Nanobody design against a Saprospiraceae gamma-glutamylcyclotransferase

A loop tryptophan marks one edge of this site on gamma-glutamylcyclotransferase from a Saprospiraceae bacterium. Beside it lie strands bearing aromatic, aliphatic and polar side chains. All structures and binding effects described here are computed, and none is measured.

Target sequence, possibly a single domain: MIPRSLEALIPETLFVYGTLRLEYTNEAAQRIRAECVYIGQGLIHGKLLDLGNYPGAIFSNEKASWIYGQCFRLPPSSGPLLQFLDDYEGDEYRREVYEVSCWHGRILVMSYHLKKLRDAPVIQHGDWYTYQTRRDSKKLS

Starting nanobody: EVQLVESGGGLVQAGGSLRLSCVASGITVRITVLAWYRQPPGNERDWVATIFIDLKYYADSVKGRFTVSRDNAKNTLYLQMNSLEPEDTATYYCWDYDNKIWGQGTLVTVSS

Here is the predicted structure of the unmutated complex.
């Protein structure tokens, strides 16, 4: 039996690397900004994949691959928000705990990883926003 | 106001070396995810290298030849470019991942 106090070991920080980032205006991203506090940027080991209109992360211990993201402090009663975000991310993603490298060290965060590796382009610099913006610019031209 | 100003570009012969600088204001380089990009003539900007705290990583095309670094006291980012090739000819830019700010760029021309 796991005591309720061990549930408090769940990280108070959410790491977002895709459409939940500050740059986006969808309902989920806006809810994060309304209910959470942006606390800084970070990098997590892994591969960032171009899935078309959104990215997917496969977090790993590969030293040459990093994913850029933004860290948010969750509200004290985060359950409803996390349930909403789990529904938004859907069946392709799972929320798990990862170690992020941030300005004052390495901290534990929750983040959404892609459940299955896809045969999709890898974004080597790890930055979905810069990648998407440049790719979409070419489509419009 | 966040501002990035690149310098140190110029004409250099193939096989040579050059050190670029990017002076930042409005941010603290030690705690900011910063990158070098380059834009060859007539082409798109390509990622070169990224630095954050003690982490550094590079595009495959420059690994072993280029080194990114910083001087926290001067709030400056550097790119040391060794064994330069004509294909390295480009305008080099600093990029701030979070604030989405480019510098104005500095031109590097590598002649054969």
């Amino acid at each position: 039996m796991i005591p309720r106090s061990l549930e408090a070991l769940i990280p108070e920080t959410l790491f977002v690397y895709g459409t939940l980032r500050l740059e986006y205006t969808n309902e989920a991203a806006q809810r994060i900004r309304a209910e959470c506090v942006y606390i800084g940027q970070g990098l997590i080991h892994g591969k960032l994949l171009d899935l078309g209109n959104y990215p997917g992360a496969i977090f790993s211990n590969e030293k040459a691959s990093w994913i850029y993201g933004q860290c948010f402090r969750l509200p004290p009663s985060s359950g409803p928000l996390l349930q909403f975000l789990d529904d938004y991310e859907g069946d392709e993603y799972r929320r798990e705990v990862y170690e992020v490298s941030c300005w004052h060290g390495r901290i534990l965060v929750m983040s959404y990883h892609l459940k299955k590796l896809r045969d999709a382009p890898v974004i080597q610099h790890g930055d979905w926003y810069t990648y998407q913006t440049r790719r979409d610019s070419k489509k419009l031209s | 106001e966040v501002q990035l100003v690149e310098s140190g570009g110029g004409l250099v012969q193939a096989g040579g070396s050059l050190r670029l600088s990017c002076v930042a204001s409005g941010i603290t380089v030690r705690i900011t995810v910063l990158a070098w990009y380059r834009q060859p003539p007539g082409n798109e900007r390509d990622w070169v290298a990224t630095i954050f705290i003690d982490l550094k990583y590079y595009a495959d095309s420059v690994k072993g030849r280029f080194t990114v670094s910083r001087d926290n006291a001067k709030n400056t980012l550097y790119l040391q470019m060794n064994s330069l090739e004509p294909e390295d000819t480009a305008t080099y830019y600093c990029w701030d991942y979070d604030n989405k700010i480019w510098g104005q760029g500095t031109l590097v021309t590598v002649s054969s």

Numbering is sequential along each chain, not by an antibody scheme. The binder's CDR1 meets target Q41 and W103, CDR2 covers target L43, W66 and C102, and CDR3 reaches target Y38, Y68 and D127. Every replacement is in the binder, and the starting design is the first running best.

Round 1. The binder carrying I31K, T32S and Y57N is predicted to outperform the running best. In CDR1, K31 rests against target W103 as isoleucine did, and position 32 still only grazes target Q41. In CDR2, N57 keeps the contact with target W66 but gives up tyrosine's packing and backbone hydrogen bond at target H125. Binder F52 shifts from target Q41 and G42 toward W103, and binder V33 loses its backbone bond to Q41. These contacts neither explain the gain nor single out a replacement. All three are carried forward.

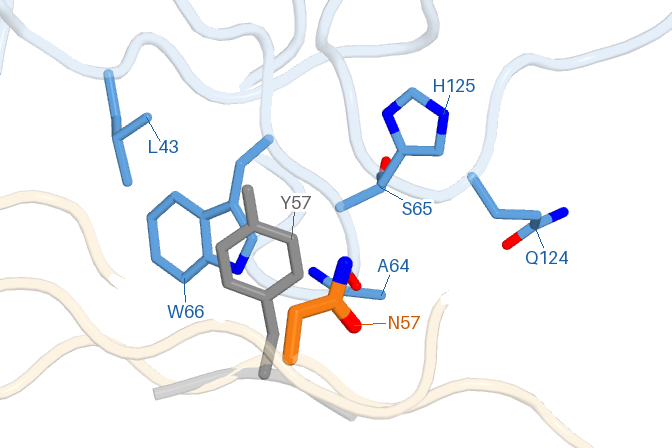
Y57N near target W66, Q124 and H125, with the old side chain gray, the new one orange and target residues blue. These views use one predicted model apiece and draw its polar contacts as dashes; a bond that most other predictions lack is treated as absent in the text.

Round 2. Following K31W, F52D and D98K, the target is expected to be bound worse than by the running best. The binder adopts a different pose. W31 leaves target W103 for L22 and E23. In CDR2, D52 abandons the hydrophobic patch of target L43, C102 and W103 and hydrogen-bonds to target Y38 and Q41. In CDR3, K98 trades a hydrogen bond to Y38 for a salt bridge with target D127. The new polar pairings apparently do not make up for the old fit.

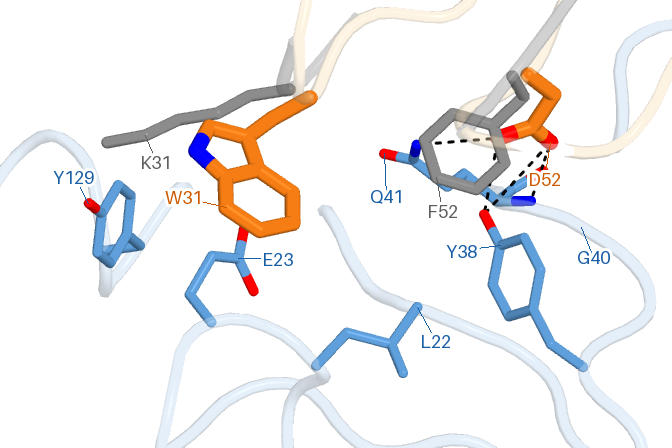
F52D and K31W near target L22, E23, Y38 and Q41, with the old binder laid onto the new pose.

Round 3. Predicted annotation for L55Y, N57G and Y97W: strongly affinity-reducing. The variant has no reliable placement on the target. Beforehand, L55 and N57 lie against target W66, while Y97 in CDR3 contacts target Y68 and D127 and hydrogen-bonds to the backbone of target H125. Larger rings may crowd these surfaces, and glycine offers no side chain, but the effects cannot be separated.

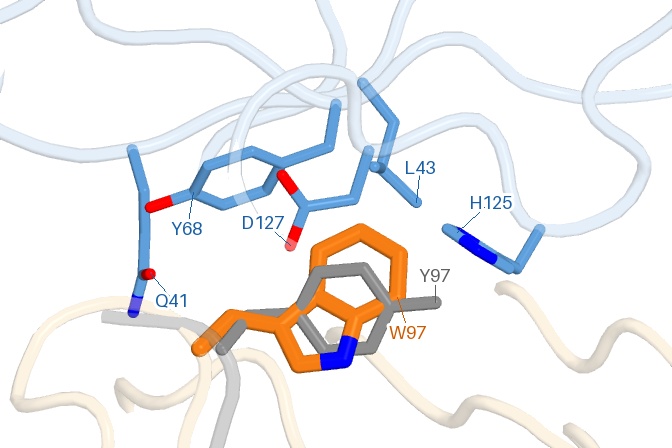
Y97W near target Y68, H125 and D127.

Round 4. W95A seems to diminish predicted affinity sharply. This CDR3 tryptophan only brushes target D127 and T130, and alanine makes no lasting contact. The loss comes despite new salt bridges from binder E44 and D46 to target R134. Direct contacts do not account for its size, so the ring may instead support the shape of the binder's own binding face.

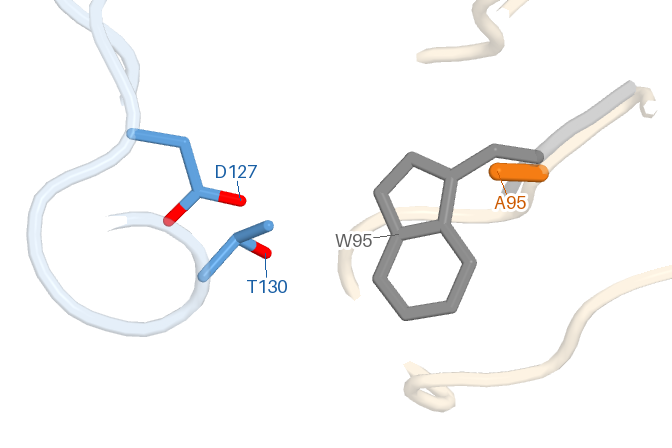
W95A near target D127 and T130.

Round 5. The binder carrying F52I, L55V and N57D is predicted to fall far short of the running best. No dependable pose emerges. These CDR2 replacements remove the ring that covers target L43, C102 and W103, and put a shorter side chain and a negative charge at the positions facing target W66. Poorer hydrophobic coverage is a plausible cause.

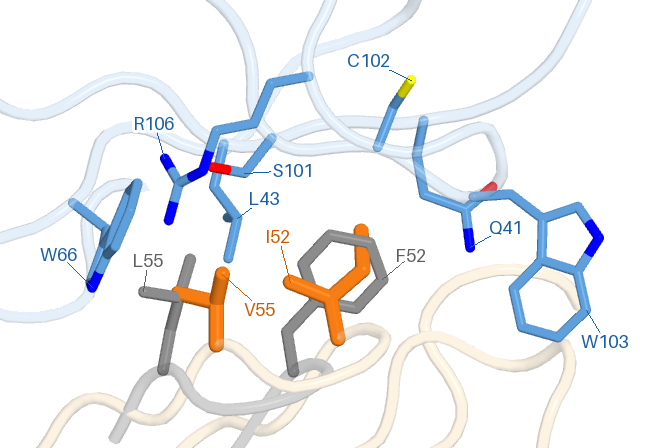
F52I and L55V near target L43, W66, C102 and W103.

Round 6. Following S32G, the target is expected to be bound about as well as by the running best. Serine and glycine both just skim target Q41, which suggests that the hydroxyl contributes little. S32 stays.

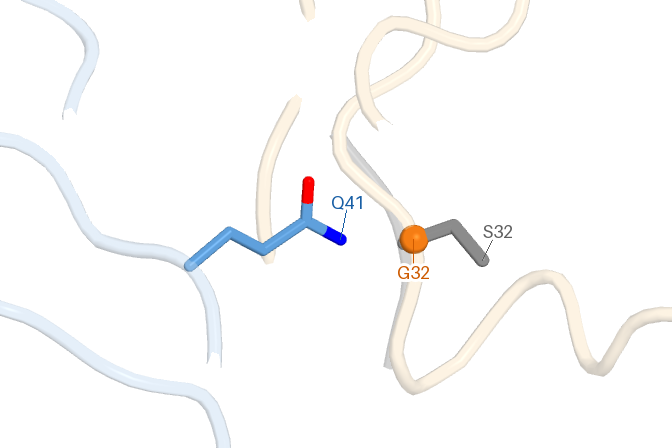
S32G beside target Q41.

Round 7. Predicted annotation for D98E: affinity-enhancing. Both acids hydrogen-bond to target Y38 and lie against target Q41, so the contacts alone do not explain the gain. Glutamate's extra methylene may let the carboxylate reach the tyrosine hydroxyl with less strain. E98 joins the running best.

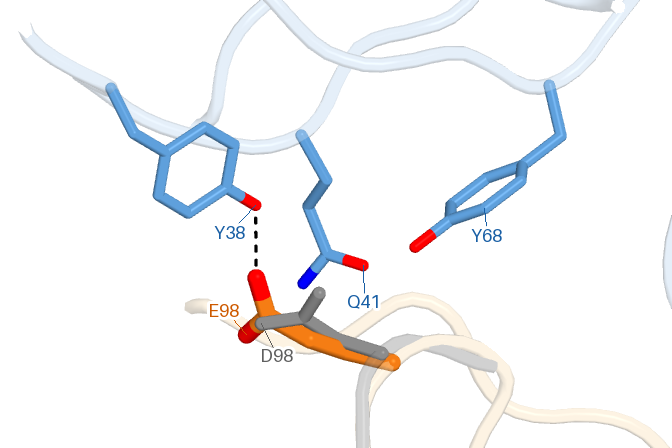
D98E near target Y38, Q41 and Y68.

Round 8. K31D seems to diminish predicted affinity. With either residue, position 31 now makes a backbone hydrogen bond to target Q41 and touches target W103. The partners are unchanged, but lysine's long aliphatic stem and positive charge probably suit an indole ring better than a short carboxylate does.

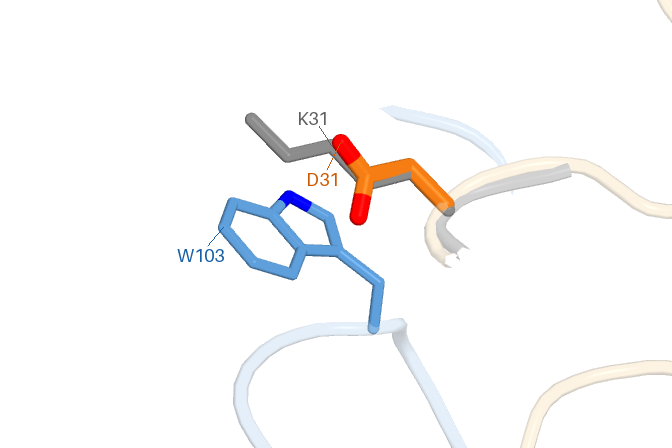
K31D beside target W103.

Round 9. The binder carrying I53V is predicted to roughly match the running best. Both branched side chains sit against target W103 from CDR2, so isoleucine's additional carbon appears dispensable. I53 is retained.

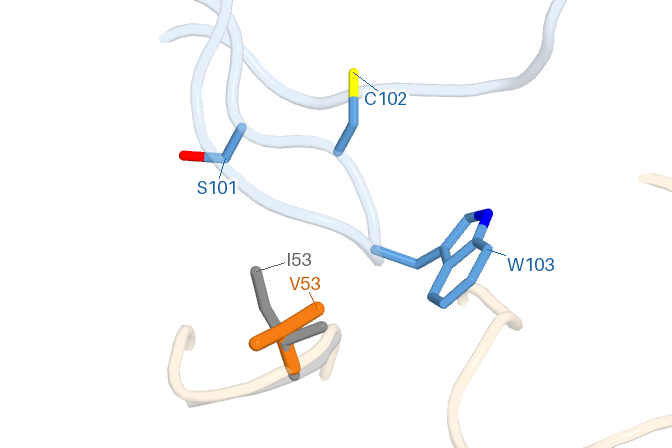
I53V near target S101, C102 and W103.

Round 10. Following E98R, the target is expected to be bound worse than by the running best. Arginine touches target Y38 but loses both the hydrogen bond to it and the contact with target Q41. A guanidinium group cannot accept a hydrogen bond from the tyrosine hydroxyl, as glutamate presumably does.

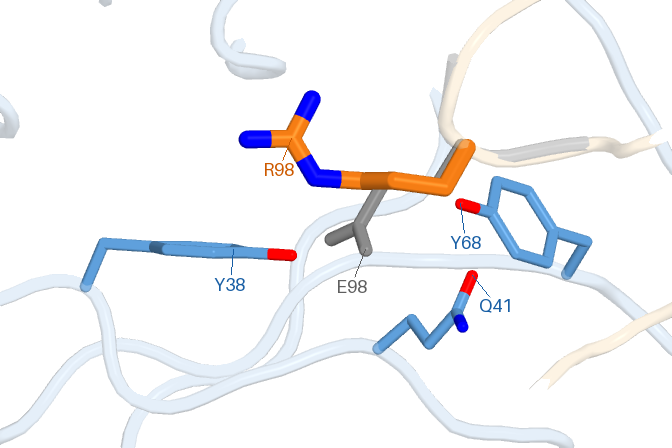
E98R near target Y38, Q41 and Y68.

Round 11. Predicted annotation for V33S, F52K and E98V: strongly affinity-reducing. The binder finds no convincing position on the target. Serine shrinks the CDR1 side chain that meets target Q41 and Y68, lysine brings charge to the position facing target L43, C102 and W103, and valine has no polar group for target Y38. Any of these could contribute.

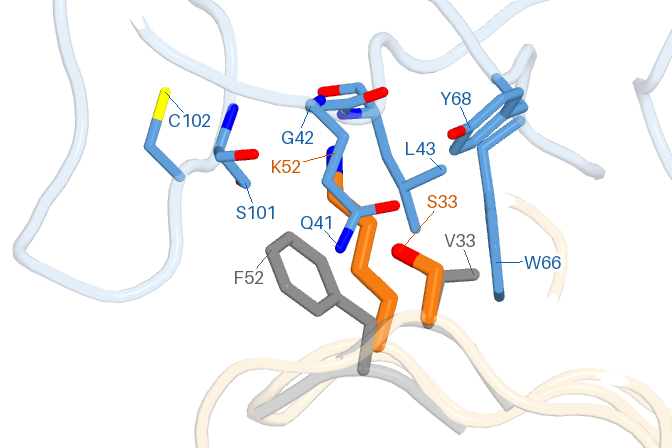
F52K and V33S near target Q41, L43, Y68 and C102, with the variant laid onto the earlier design's pose.

Round 12. F52Q seems to diminish predicted affinity greatly. Glutamine still touches target L43 and C102 and adds hydrogen bonds to the side chain and backbone of target S101, but it loses target W103. Since this replacement is made alone, it suggests that polar bonds are a poor exchange for a phenyl ring on this patch.

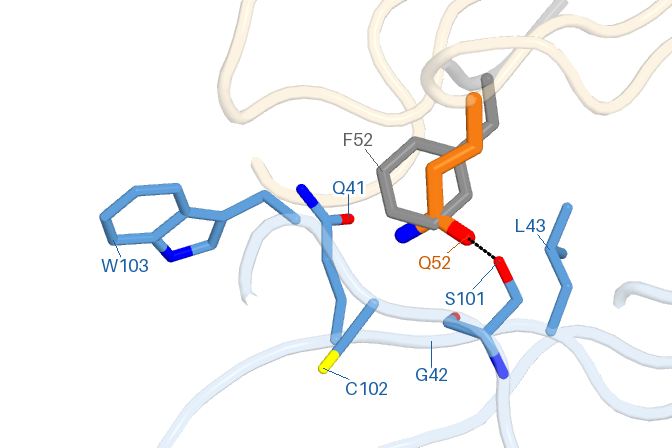
F52Q near target L43, S101, C102 and W103.

Round 13. The binder carrying F52Q, N57R and Y97E is predicted to underperform the running best by a wide margin. Its placement is unresolved. It lacks the rings that meet target L43 and Y68, and has a long cation at the position facing target W66. F52Q is already very costly alone, so little can be concluded about the other two.

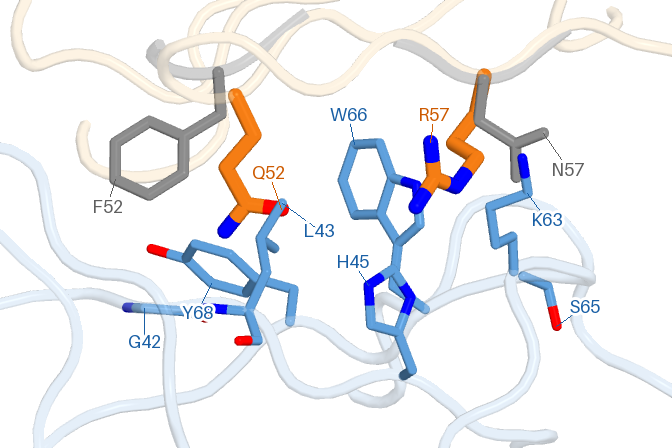
F52Q and N57R near target L43, W66 and Y68, with the variant laid onto the earlier design's pose.

Round 14. Following E98M, the target is expected to be bound far worse than by the running best. Methionine, like arginine, lies against target Y38 with no hydrogen bond and no contact with target Q41. It is close to glutamate in length, which points to the carboxylate as the useful feature.

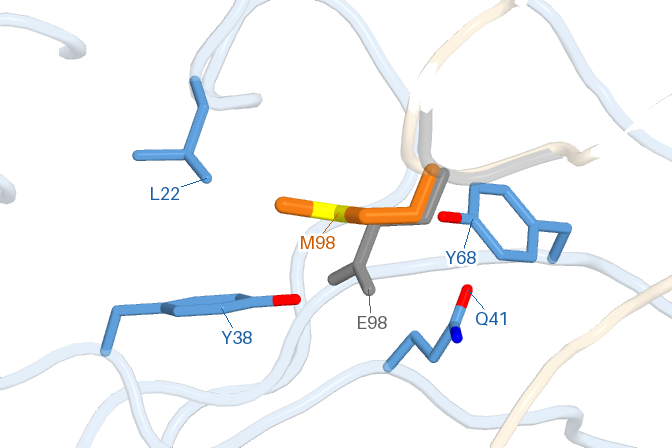
E98M near target Y38, Q41 and Y68.

Round 15. Predicted annotation for I53P, L55Q and Y97S: affinity-reducing. P53 stays against target W103. Where leucine makes only light contacts, Q55 meets target W66 and hydrogen-bonds to target H45 and S101. S97 still touches target Y68 but loses D127 and the bond to the H125 backbone, and binder K31 loses its backbone bond to target Q41. The losses may outweigh the new bonds, though no single replacement can be blamed.

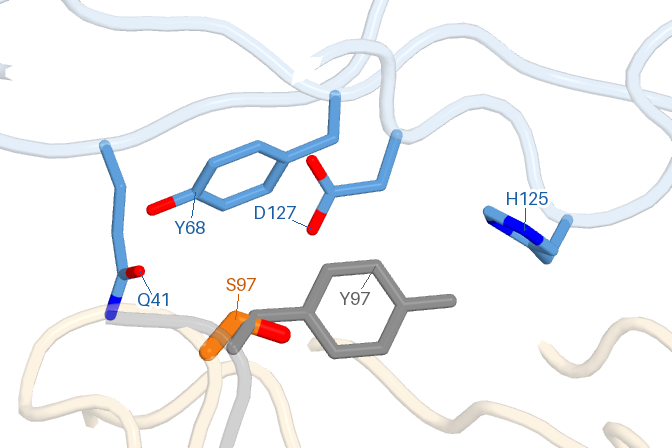
Y97S near target Y68, H125 and D127.

Round 16. F52Y seems to diminish predicted affinity. Tyrosine keeps the contacts with target L43, C102 and W103 and adds hydrogen bonds to the backbones of target Q41 and W103. Burying its hydroxyl may cost more than those bonds return. The penalty is smaller than for glutamine, consistent with the ring itself being valuable.

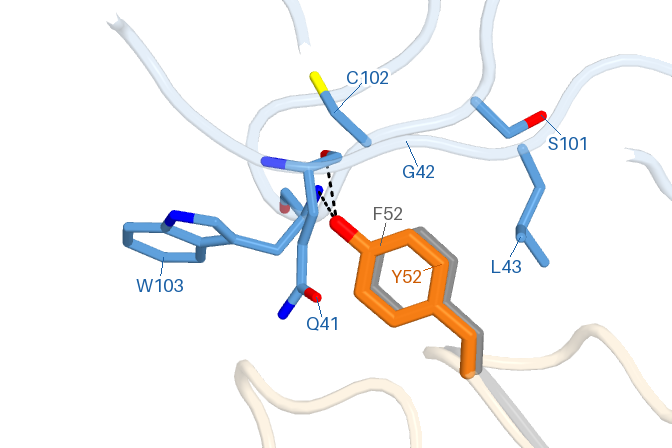
F52Y near target Q41, L43, C102 and W103.

The overall best is the round 7 design, which combines I31K, T32S, Y57N and D98E. It has a confidently modelled interface and is predicted to bind far better than the starting nanobody.

Final sequence: EVQLVESGGGLVQAGGSLRLSCVASGITVRKSVLAWYRQPPGNERDWVATIFIDLKNYADSVKGRFTVSRDNAKNTLYLQMNSLEPEDTATYYCWDYENKIWGQGTLVTVSS

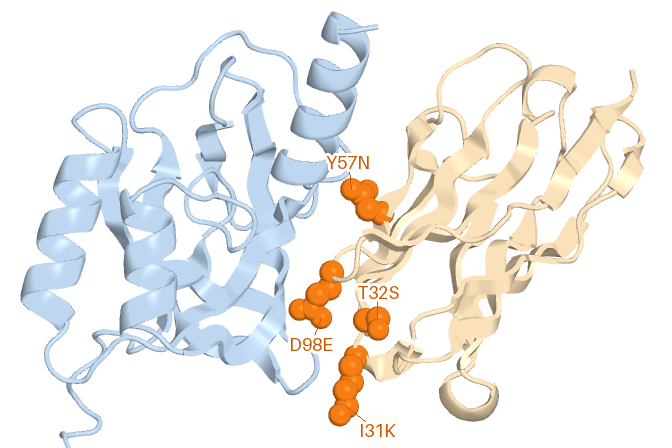
The final complex, with the target pale blue, the binder pale orange and side chains that differ from the start as orange spheres.

For this target, the predictions favor phenylalanine at binder position 52, covering target L43, C102 and W103, and an acid at 98, preferably glutamate, hydrogen-bonded to target Y38. Beside target W103 they prefer lysine to aspartate at 31 and accept isoleucine or valine at 53. They also favor keeping W95 despite its sparse contacts, while position 32 tolerates serine or glycine.

Binder V33 and Y97 against target Y68, and L55 and N57 near target W66, change only in combinations, so their individual needs are less certain. The salt bridges from binder E44 to target K138 and binder K100 to target E23 are untested, as is binder W47 against target Q124 and H125. The predictions argue against polar groups at 52, even ones that add hydrogen bonds, against arginine or methionine at 98, and against cutting 95 down to alanine.